# Shaping a nanobody interface against a putative ATP-binding protein

The target was a putative ATP-binding protein from Microbacteriaceae. Its binding site comprised a helix face, a neighbouring beta strand and nearby turns and loops, with both hydrophobic and charged side chains.

Target sequence: MEIRIGIEHSAREITFESNQSAAEIETLLTDAFKSGVARFVDDRERVFLVNAEKITFLEIGEETQRRIGFVA

Starting nanobody (VHH) sequence: QVQLVESGGGVVQPGRSLRLSCAASGFTGVILEMGWYRQAPGKQRELVASIKFVGGRTNYADSVKGRFTISRDNSKNTMYLQMNSLKPEDTAVYYCATGGFSFETGRSETHWGQGTQVTVSS

Here is the predicted structure of the unmutated complex.
């Protein structure tokens, strides 16, 4: 499944394909909120380490509404 | 169904304090950020304060820095806004907002509360 991640202070999204199940992704995200680091693995076994504090949005599947609009 | 419930608004005199609360329920997912917006009559809604759920980093509008403090309860999906040294210019409807990733939809979503009135007048 396609995963898209928005990063604070970056116009560039991180996009990759994952072989993980929906349940595995839910567990990964829940654990990341405890540790502060989200560890994603794509379908080529590349590892993405993302600072969970910097995530501005997450999306699984086809692109839709993306951003959470917290602006000072 | 996601619900955000604000409380703690009211009418107070200048220089006094209020504490707003926002409790989130019914959300299946992870919360990325929560915040308070306000809207005075005839004005656009503006961000007052926000807090990241991971790391707790805060952000404040310049007009409230040093007077307002946002915080959260890690054991609950609840955040607070302590408003000290209130001024007539702080009069507005205050809205709780949350941004998070929904496990049900696989998307990031923004949810809003109904708003709570804060009135600062002598």
């Amino acid at each position: 499944m396609e995963i898209r991640i928005g990063i604070e202070h970056s116009a560039r999204e991180i996009t990759f394909e994952s072989n993980q199940s929906a349940a595995e992704i839910e567990t990964l995200l829940t654990d990341a909120f405890k540790s502060g680091v989200a560890r994603f693995v794509d379908d080529r076994e590349r590892v993405f380490l993302v600072n969970a504090e910097k995530i501005t949005f997450l999306e699984i599947g086809e692109e839709t509404q993306r951003r959470i609009g917290f602006v000072a | 169904q996601v619900q955000l419930v604000e409380s703690g608004g009211g009418v107070v005199q200048p220089g006094r304090s209020l504490r707003l609360s926002c409790a989130a329920s019914g959300f299946t997912g992870v919360i990325l950020e929560m915040g308070w917006y306000r809207q005075a009559p005839g004005k656009q809604r503006e961000l007052v304060a926000s807090i990241k759920f991971v790391g707790g980093r805060t952000n404040y509008a310049d007009s409230v820095k040093g007077r307002f403090t946002i915080s959260r309860d890690n054991s609950k999906n609840t955040m607070y806004l302590q408003m000290n040294s209130l001024k007539p210019e702080d009069t507005a409807v205050y809205y709780c907002a949350t941004g998070g990733f929904s496990f049900e939809t696989g998307r990031s979503e923004t949810h809003w509360g109904q708003g709570t009135q804060v009135t600062v007048s002598s």

All structures and outcomes described here were computed, and none was measured. Each candidate was made from and compared with the template, the best design up to that point. Mutations always refer to the nanobody.

## The hydrophobic face and its charged rim

The first candidate, F103L, was predicted to destabilize the complex severely. Phe103 in the nanobody's CDR3 had rested against Glu26 on the target helix, whereas the leucine variant could not be placed reliably. The broad, flat ring may have supplied a fit that a branched side chain could not.

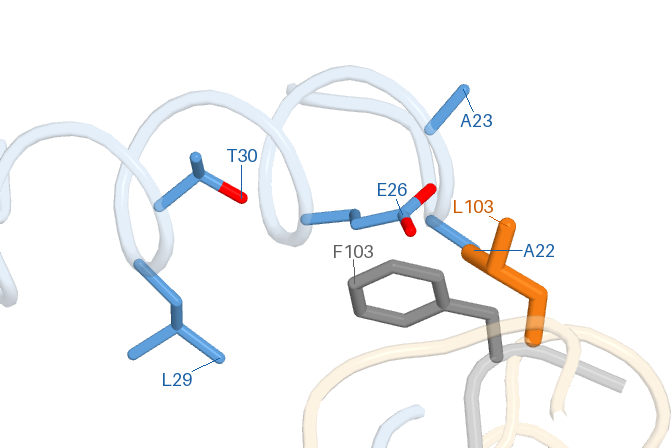
F103L beside target Glu26, Leu29 and Thr30, with the old side chain gray, the new one orange and target residues blue. Dashes in these pictures mark polar contacts in a single prediction; the text goes by what most predictions agree on, which may be fewer bonds.

With L32G in CDR1, the modelled interface was essentially unchanged in quality, and the template was kept. Leucine had contacted target Phe33 and Ile55, while glycine only grazed Phe33. Nanobody Phe103 gained contact with target Leu29, perhaps offsetting the loss.

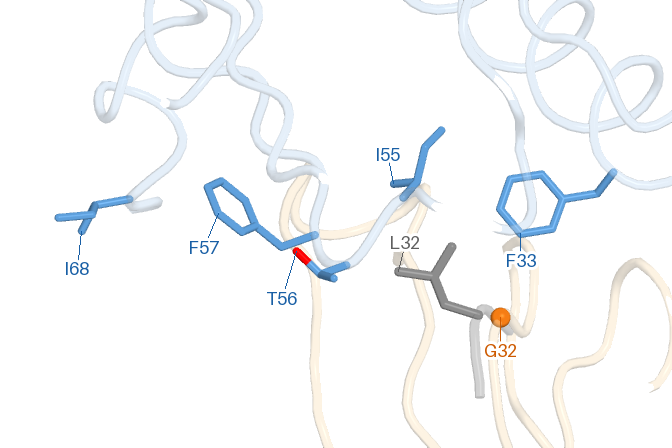
L32G near target Phe33, Ile55, Thr56 and Phe57.

R57N caused the modelled interface to deteriorate. Arg57 in CDR2 had formed salt bridges with target Glu8 and Glu53, despite lying near the target's positive Lys54. The variant had no dependable binding geometry, plausibly because short, neutral asparagine could not replace that charge pairing.

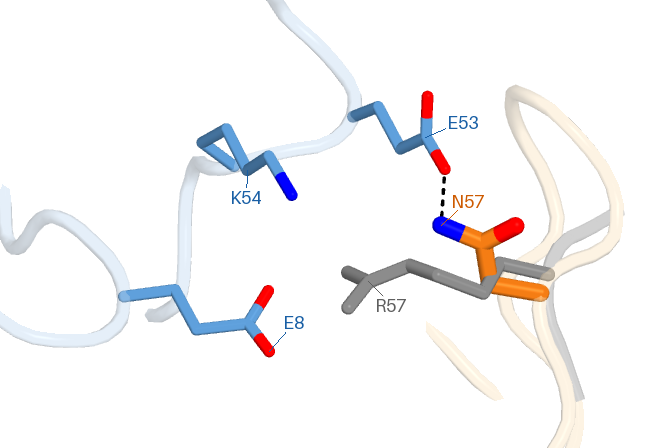
R57N near target Glu8, Glu53 and Lys54.

M34I left predicted stability about the same and was not retained. Neither methionine nor isoleucine at this CDR1 position touched the target consistently, which fitted a neutral exchange of hydrophobic residues.

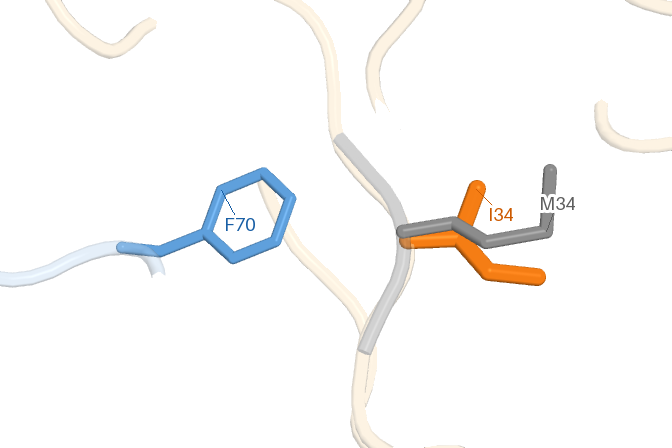
M34I shown with target Phe70.

## CDR packing against the strand and helix

The pair L32F+S108T was predicted to stabilize the complex and became the template. Nanobody Phe32 kept leucine's contacts with target Phe33 and Ile55 and also reached Thr56 and Phe57 on the strand. In CDR3, Thr108 behaved like serine, lying against target Phe57 and hydrogen bonding to the backbone of target Leu58. The ring's wider reach offered a plausible explanation, but neither mutation was tested alone.

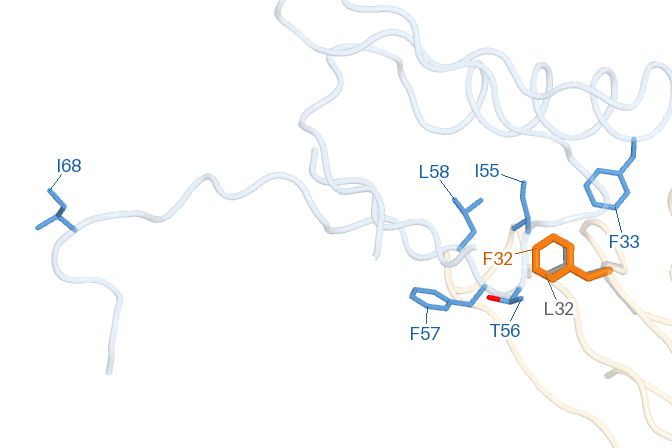
L32F among target Phe33, Ile55, Thr56 and Phe57.

The next candidate carried F32L+F101W, and its modelled interface deteriorated sharply. In the template, CDR3 Phe101 had nestled among target Leu29, Leu58 and Ile60, spanning helix and strand. No reliable arrangement emerged for the variant. Tryptophan may have been too bulky for that space, although the simultaneous loss of the nanobody's Phe32 ring prevented assigning a cause.

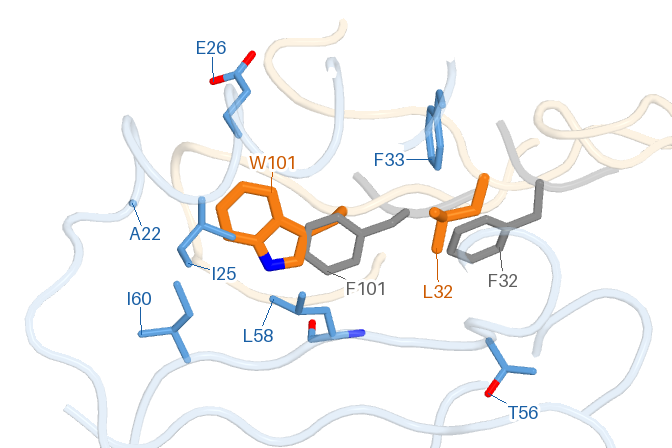
F32L+F101W with target Glu26, Phe33, Leu58 and Ile60.

F53D improved the modelled interface and was carried forward. Phe53 in CDR2 had made no persistent contact, and aspartate merely brushed target Phe33, so the contacts did not explain the gain. Replacing an unengaged hydrophobic ring with a small polar group may have suited the loop itself.

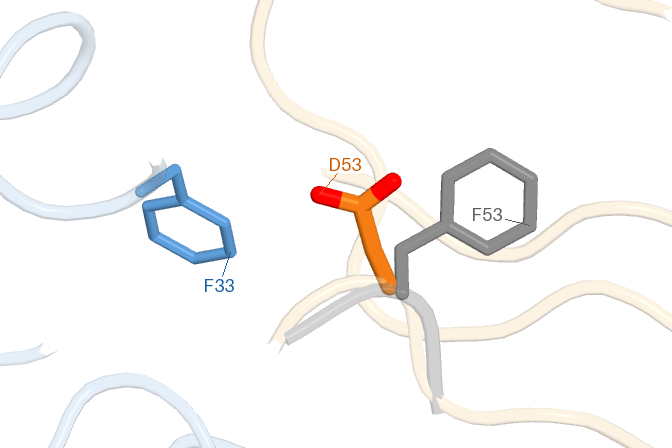
F53D near target Phe33.

## CDR3 along the target helix

F103W was predicted to destabilize the complex greatly. Tryptophan lay against target Glu26 and Leu29, just as phenylalanine did in this template, so the contacts offered no explanation. Taken with the leucine result, this suggested a need for a particular shape as well as hydrophobic character.

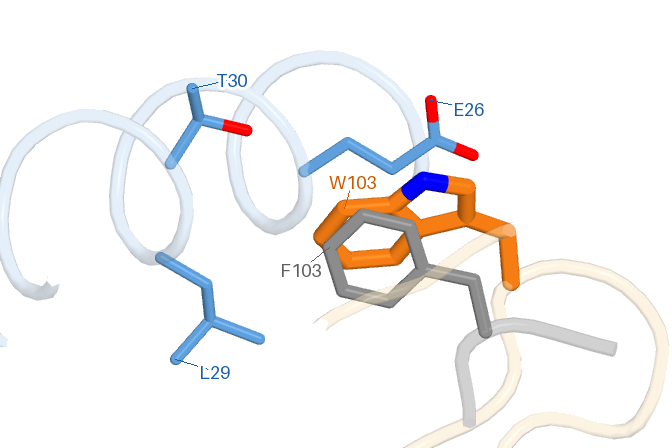
F103W against target Glu26, Leu29 and Thr30.

With F32M+F103R, the modelled interface deteriorated markedly. Nanobody Met32 retained target Phe33 and Ile55 but lost Thr56 and Phe57. Nanobody Arg103 gave up target Leu29, lay against Ala22, Ala23 and Glu26, and formed a salt bridge and a hydrogen bond with Glu26.

Elsewhere, nanobody Val30 gained target Thr30, nanobody Phe101 gained target Ile25 and Glu26, and nanobody Val54 lost target Ala52. The new interactions apparently did not repay the lost aromatic packing, though the mutations' effects could not be separated.

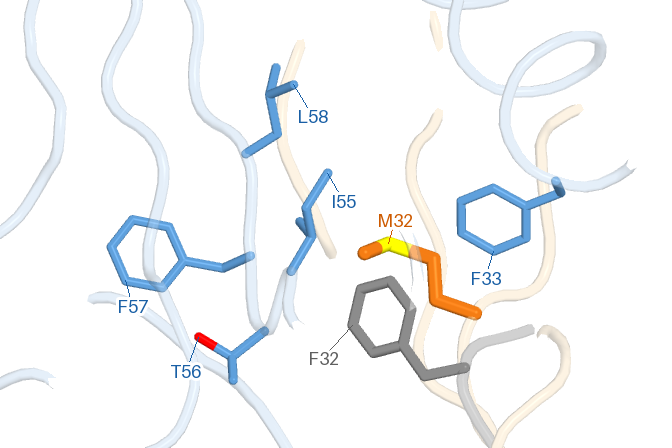
F32M with target Phe33, Ile55, Thr56 and Phe57.

G106Y was predicted to stabilize the complex and entered the template. Glycine in CDR3 had offered a main-chain hydrogen bond to target Ile60. Tyrosine preserved it, added packing against target Ala22, Glu26 and Ile60, and hydrogen bonded to Glu26. Filling this space between helix and strand probably outweighed the loss of packing between nanobody Arg107 and target Glu59.

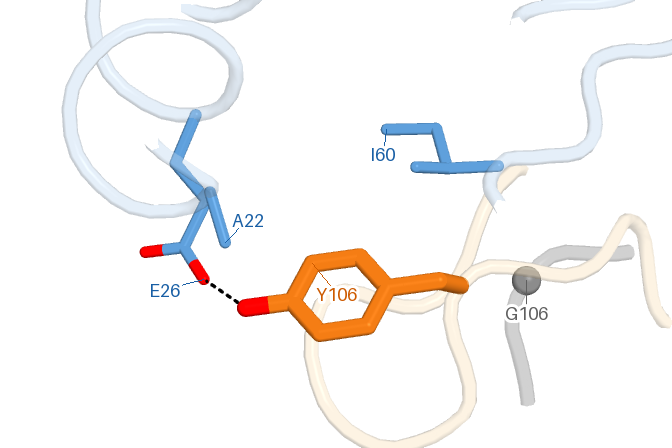
G106Y among target Ala22, Glu26 and Ile60.

F103N brought a large deterioration in the modelled interface. Phenylalanine had covered target Glu26 and Leu29, but with asparagine the nanobody's placement became uncertain. A small polar amide was presumably a poor substitute for the ring on this helix face.

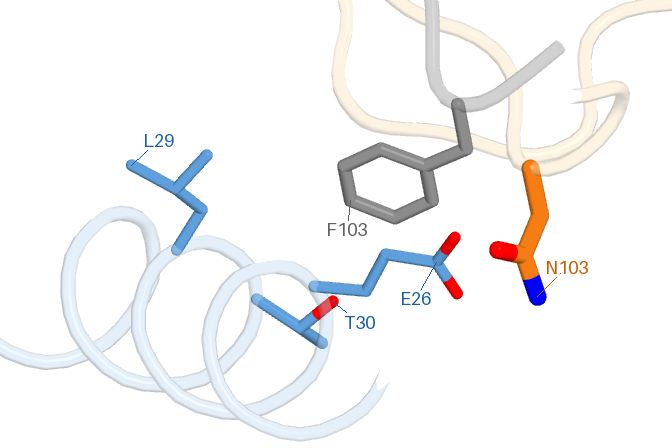
F103N, laid onto the template's pose, near target Glu26, Leu29 and Thr30.

## The charged contacts

R57Y was predicted to destabilize the complex. Tyrosine leaned on target Glu53 but lacked arginine's salt bridges to Glu8 and Glu53, while nanobody Arg107 gained contact with target Thr64. As with asparagine, the result suggested that positive charge mattered at this acidic patch.

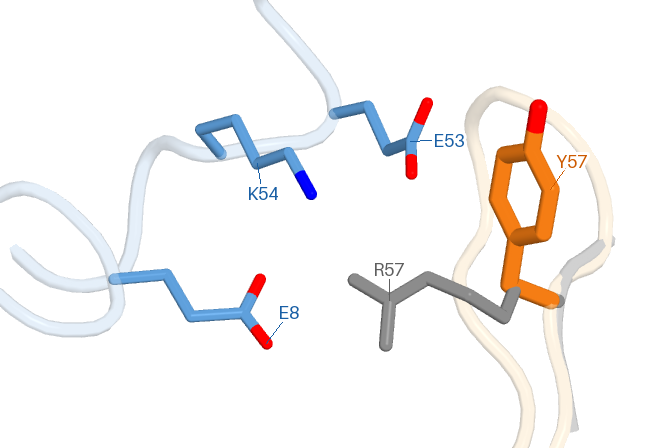
R57Y beside target Glu8, Glu53 and Lys54.

R107K made no appreciable difference to predicted stability, so arginine stayed. Arginine had only skimmed target Leu58 and Glu59, whereas lysine packed against Glu59 and formed a salt bridge with it. Charged groups must shed water to pair, a cost that may have cancelled the benefit.

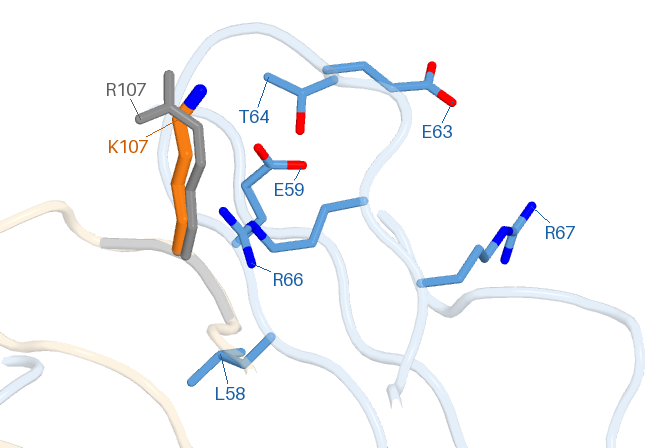
R107K near target Leu58, Glu59 and Thr64.

## The CDR1 patch and the strand edge

Under V30F+G99N, the modelled interface deteriorated. Phe30 in CDR1 touched target Leu29 and Phe33, as valine had. In CDR3, Gly99 had lightly touched target Phe70, while Asn99 hydrogen bonded to the backbone of target Thr56.

Nanobody Asp53 gained packing against target Phe33, but nanobody Phe32 lost it, and nanobody Lys52 lost its hydrogen bond to the backbone of target Glu53. Added bulk at either mutated position could have displaced these neighbours.

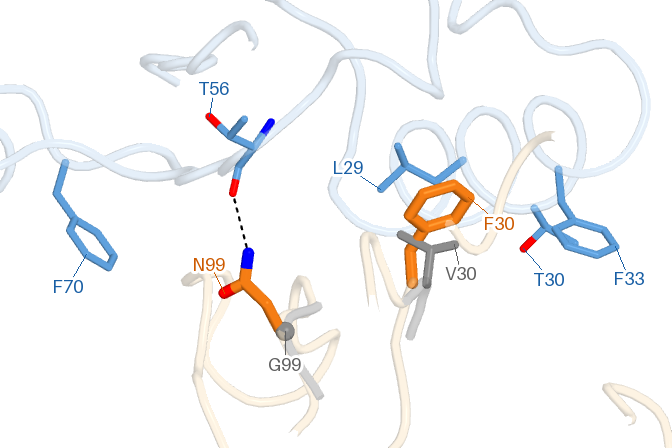
V30F+G99N with target Leu29, Phe33, Thr56 and Phe70.

V30Y was predicted to destabilize the complex strongly. Tyrosine kept valine's contact with target Phe33 but lost Leu29. Nanobody Phe103 also parted from target Leu29, and the hydrogen bond from nanobody Lys52 to the target Glu53 backbone disappeared. A large ring here seemed to disturb packing that compact valine allowed.

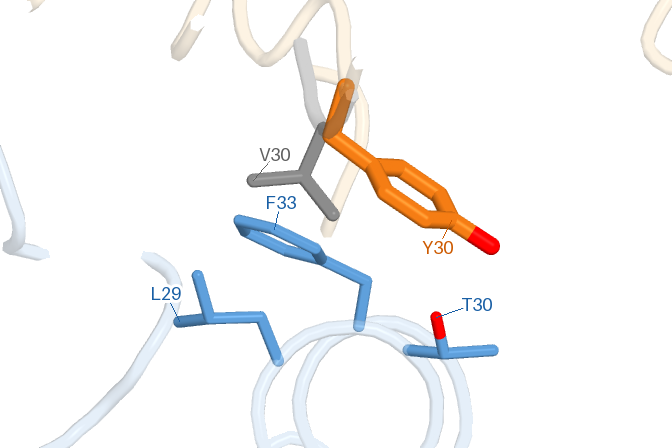
V30Y beside target Leu29, Thr30 and Phe33.

T108Q made the modelled interface deteriorate steeply. Glutamine still touched target Phe57 and hydrogen bonded to the Leu58 backbone, but the main-chain pairing with Leu58 was lost, as was that between nanobody Tyr106 and target Ile60. New contacts linked nanobody Phe32, Lys52 and Asp53 to target Leu58, Ile55 and Phe33, respectively. The longer side chain probably pulled CDR3 out of a strand alignment that both serine and threonine supported.

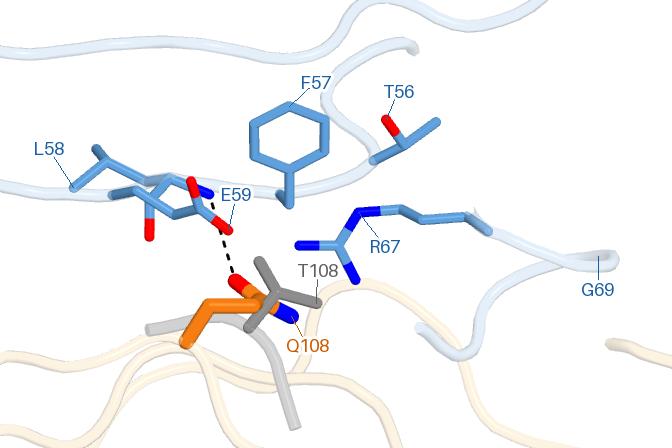
T108Q along target Thr56, Phe57, Leu58 and Glu59.

For F32W, the prediction was a large destabilization of the complex. Tryptophan kept all of phenylalanine's partners and added target Leu58. However, nanobody Lys52 lost its hydrogen bond to the target Glu53 backbone, and nanobody Phe103 lost target Leu29. The larger ring may have gained local contact at the expense of the overall fit.

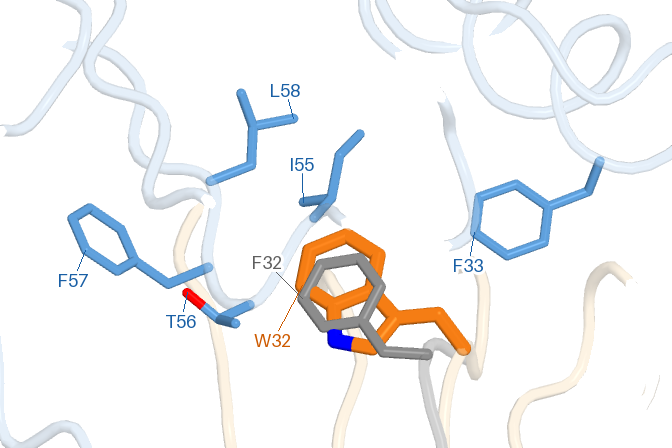
F32W among target Phe33, Ile55, Phe57 and Leu58.

## The assembled interface

The best design carried L32F+F53D+G106Y+S108T and was predicted to form a far more stable complex than the starting nanobody.

Final sequence: QVQLVESGGGVVQPGRSLRLSCAASGFTGVIFEMGWYRQAPGKQRELVASIKDVGGRTNYADSVKGRFTISRDNSKNTMYLQMNSLKPEDTAVYYCATGGFSFETYRTETHWGQGTQVTVSS

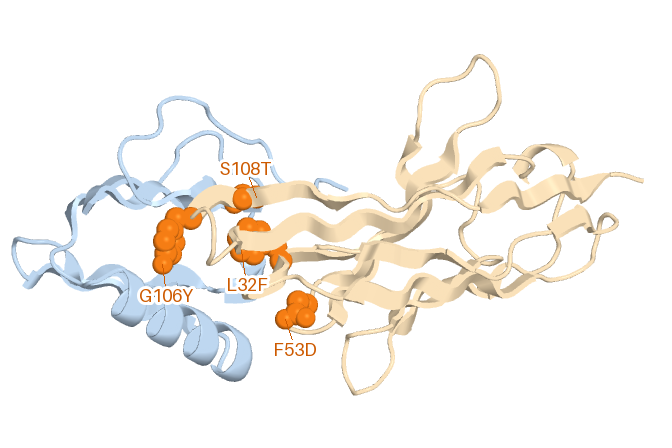
The final complex, with the target pale blue, the nanobody pale orange and side chains that differ from the start shown as orange spheres.

The predictions favored a closely fitted hydrophobic centre on the nanobody: compact Val30 against target Leu29 and Phe33, Phe32 reaching from target Phe33 to the strand, Phe101 between helix and strand, and Phe103 on the helix. The evidence was clearest for Phe103, since Phe101 was never varied alone. Nanobody Val54 covered target Phe33, Ala52 and Glu53, while nanobody Glu33, Tyr37, Leu47, Ser50 and Ala97 surrounded target Phe70, although none of these positions was varied.

Around that centre, the predictions favored CDR3 backbone pairing with target Leu58 and Ile60, with a short side chain such as threonine at nanobody position 108 and a tyrosine at 106 reaching target Glu26. In CDR2 they favored aspartate over phenylalanine at position 53, and positive Arg57, alongside Lys52, facing target Glu8 and Glu53.

They disfavored tyrosine at nanobody position 30, tryptophan at 32, neutral replacements at 57, glutamine at 108 and every substitute tried at 103. Added bulk was favored where it extended the packing while leaving the backbone pairing and hydrophobic centre intact.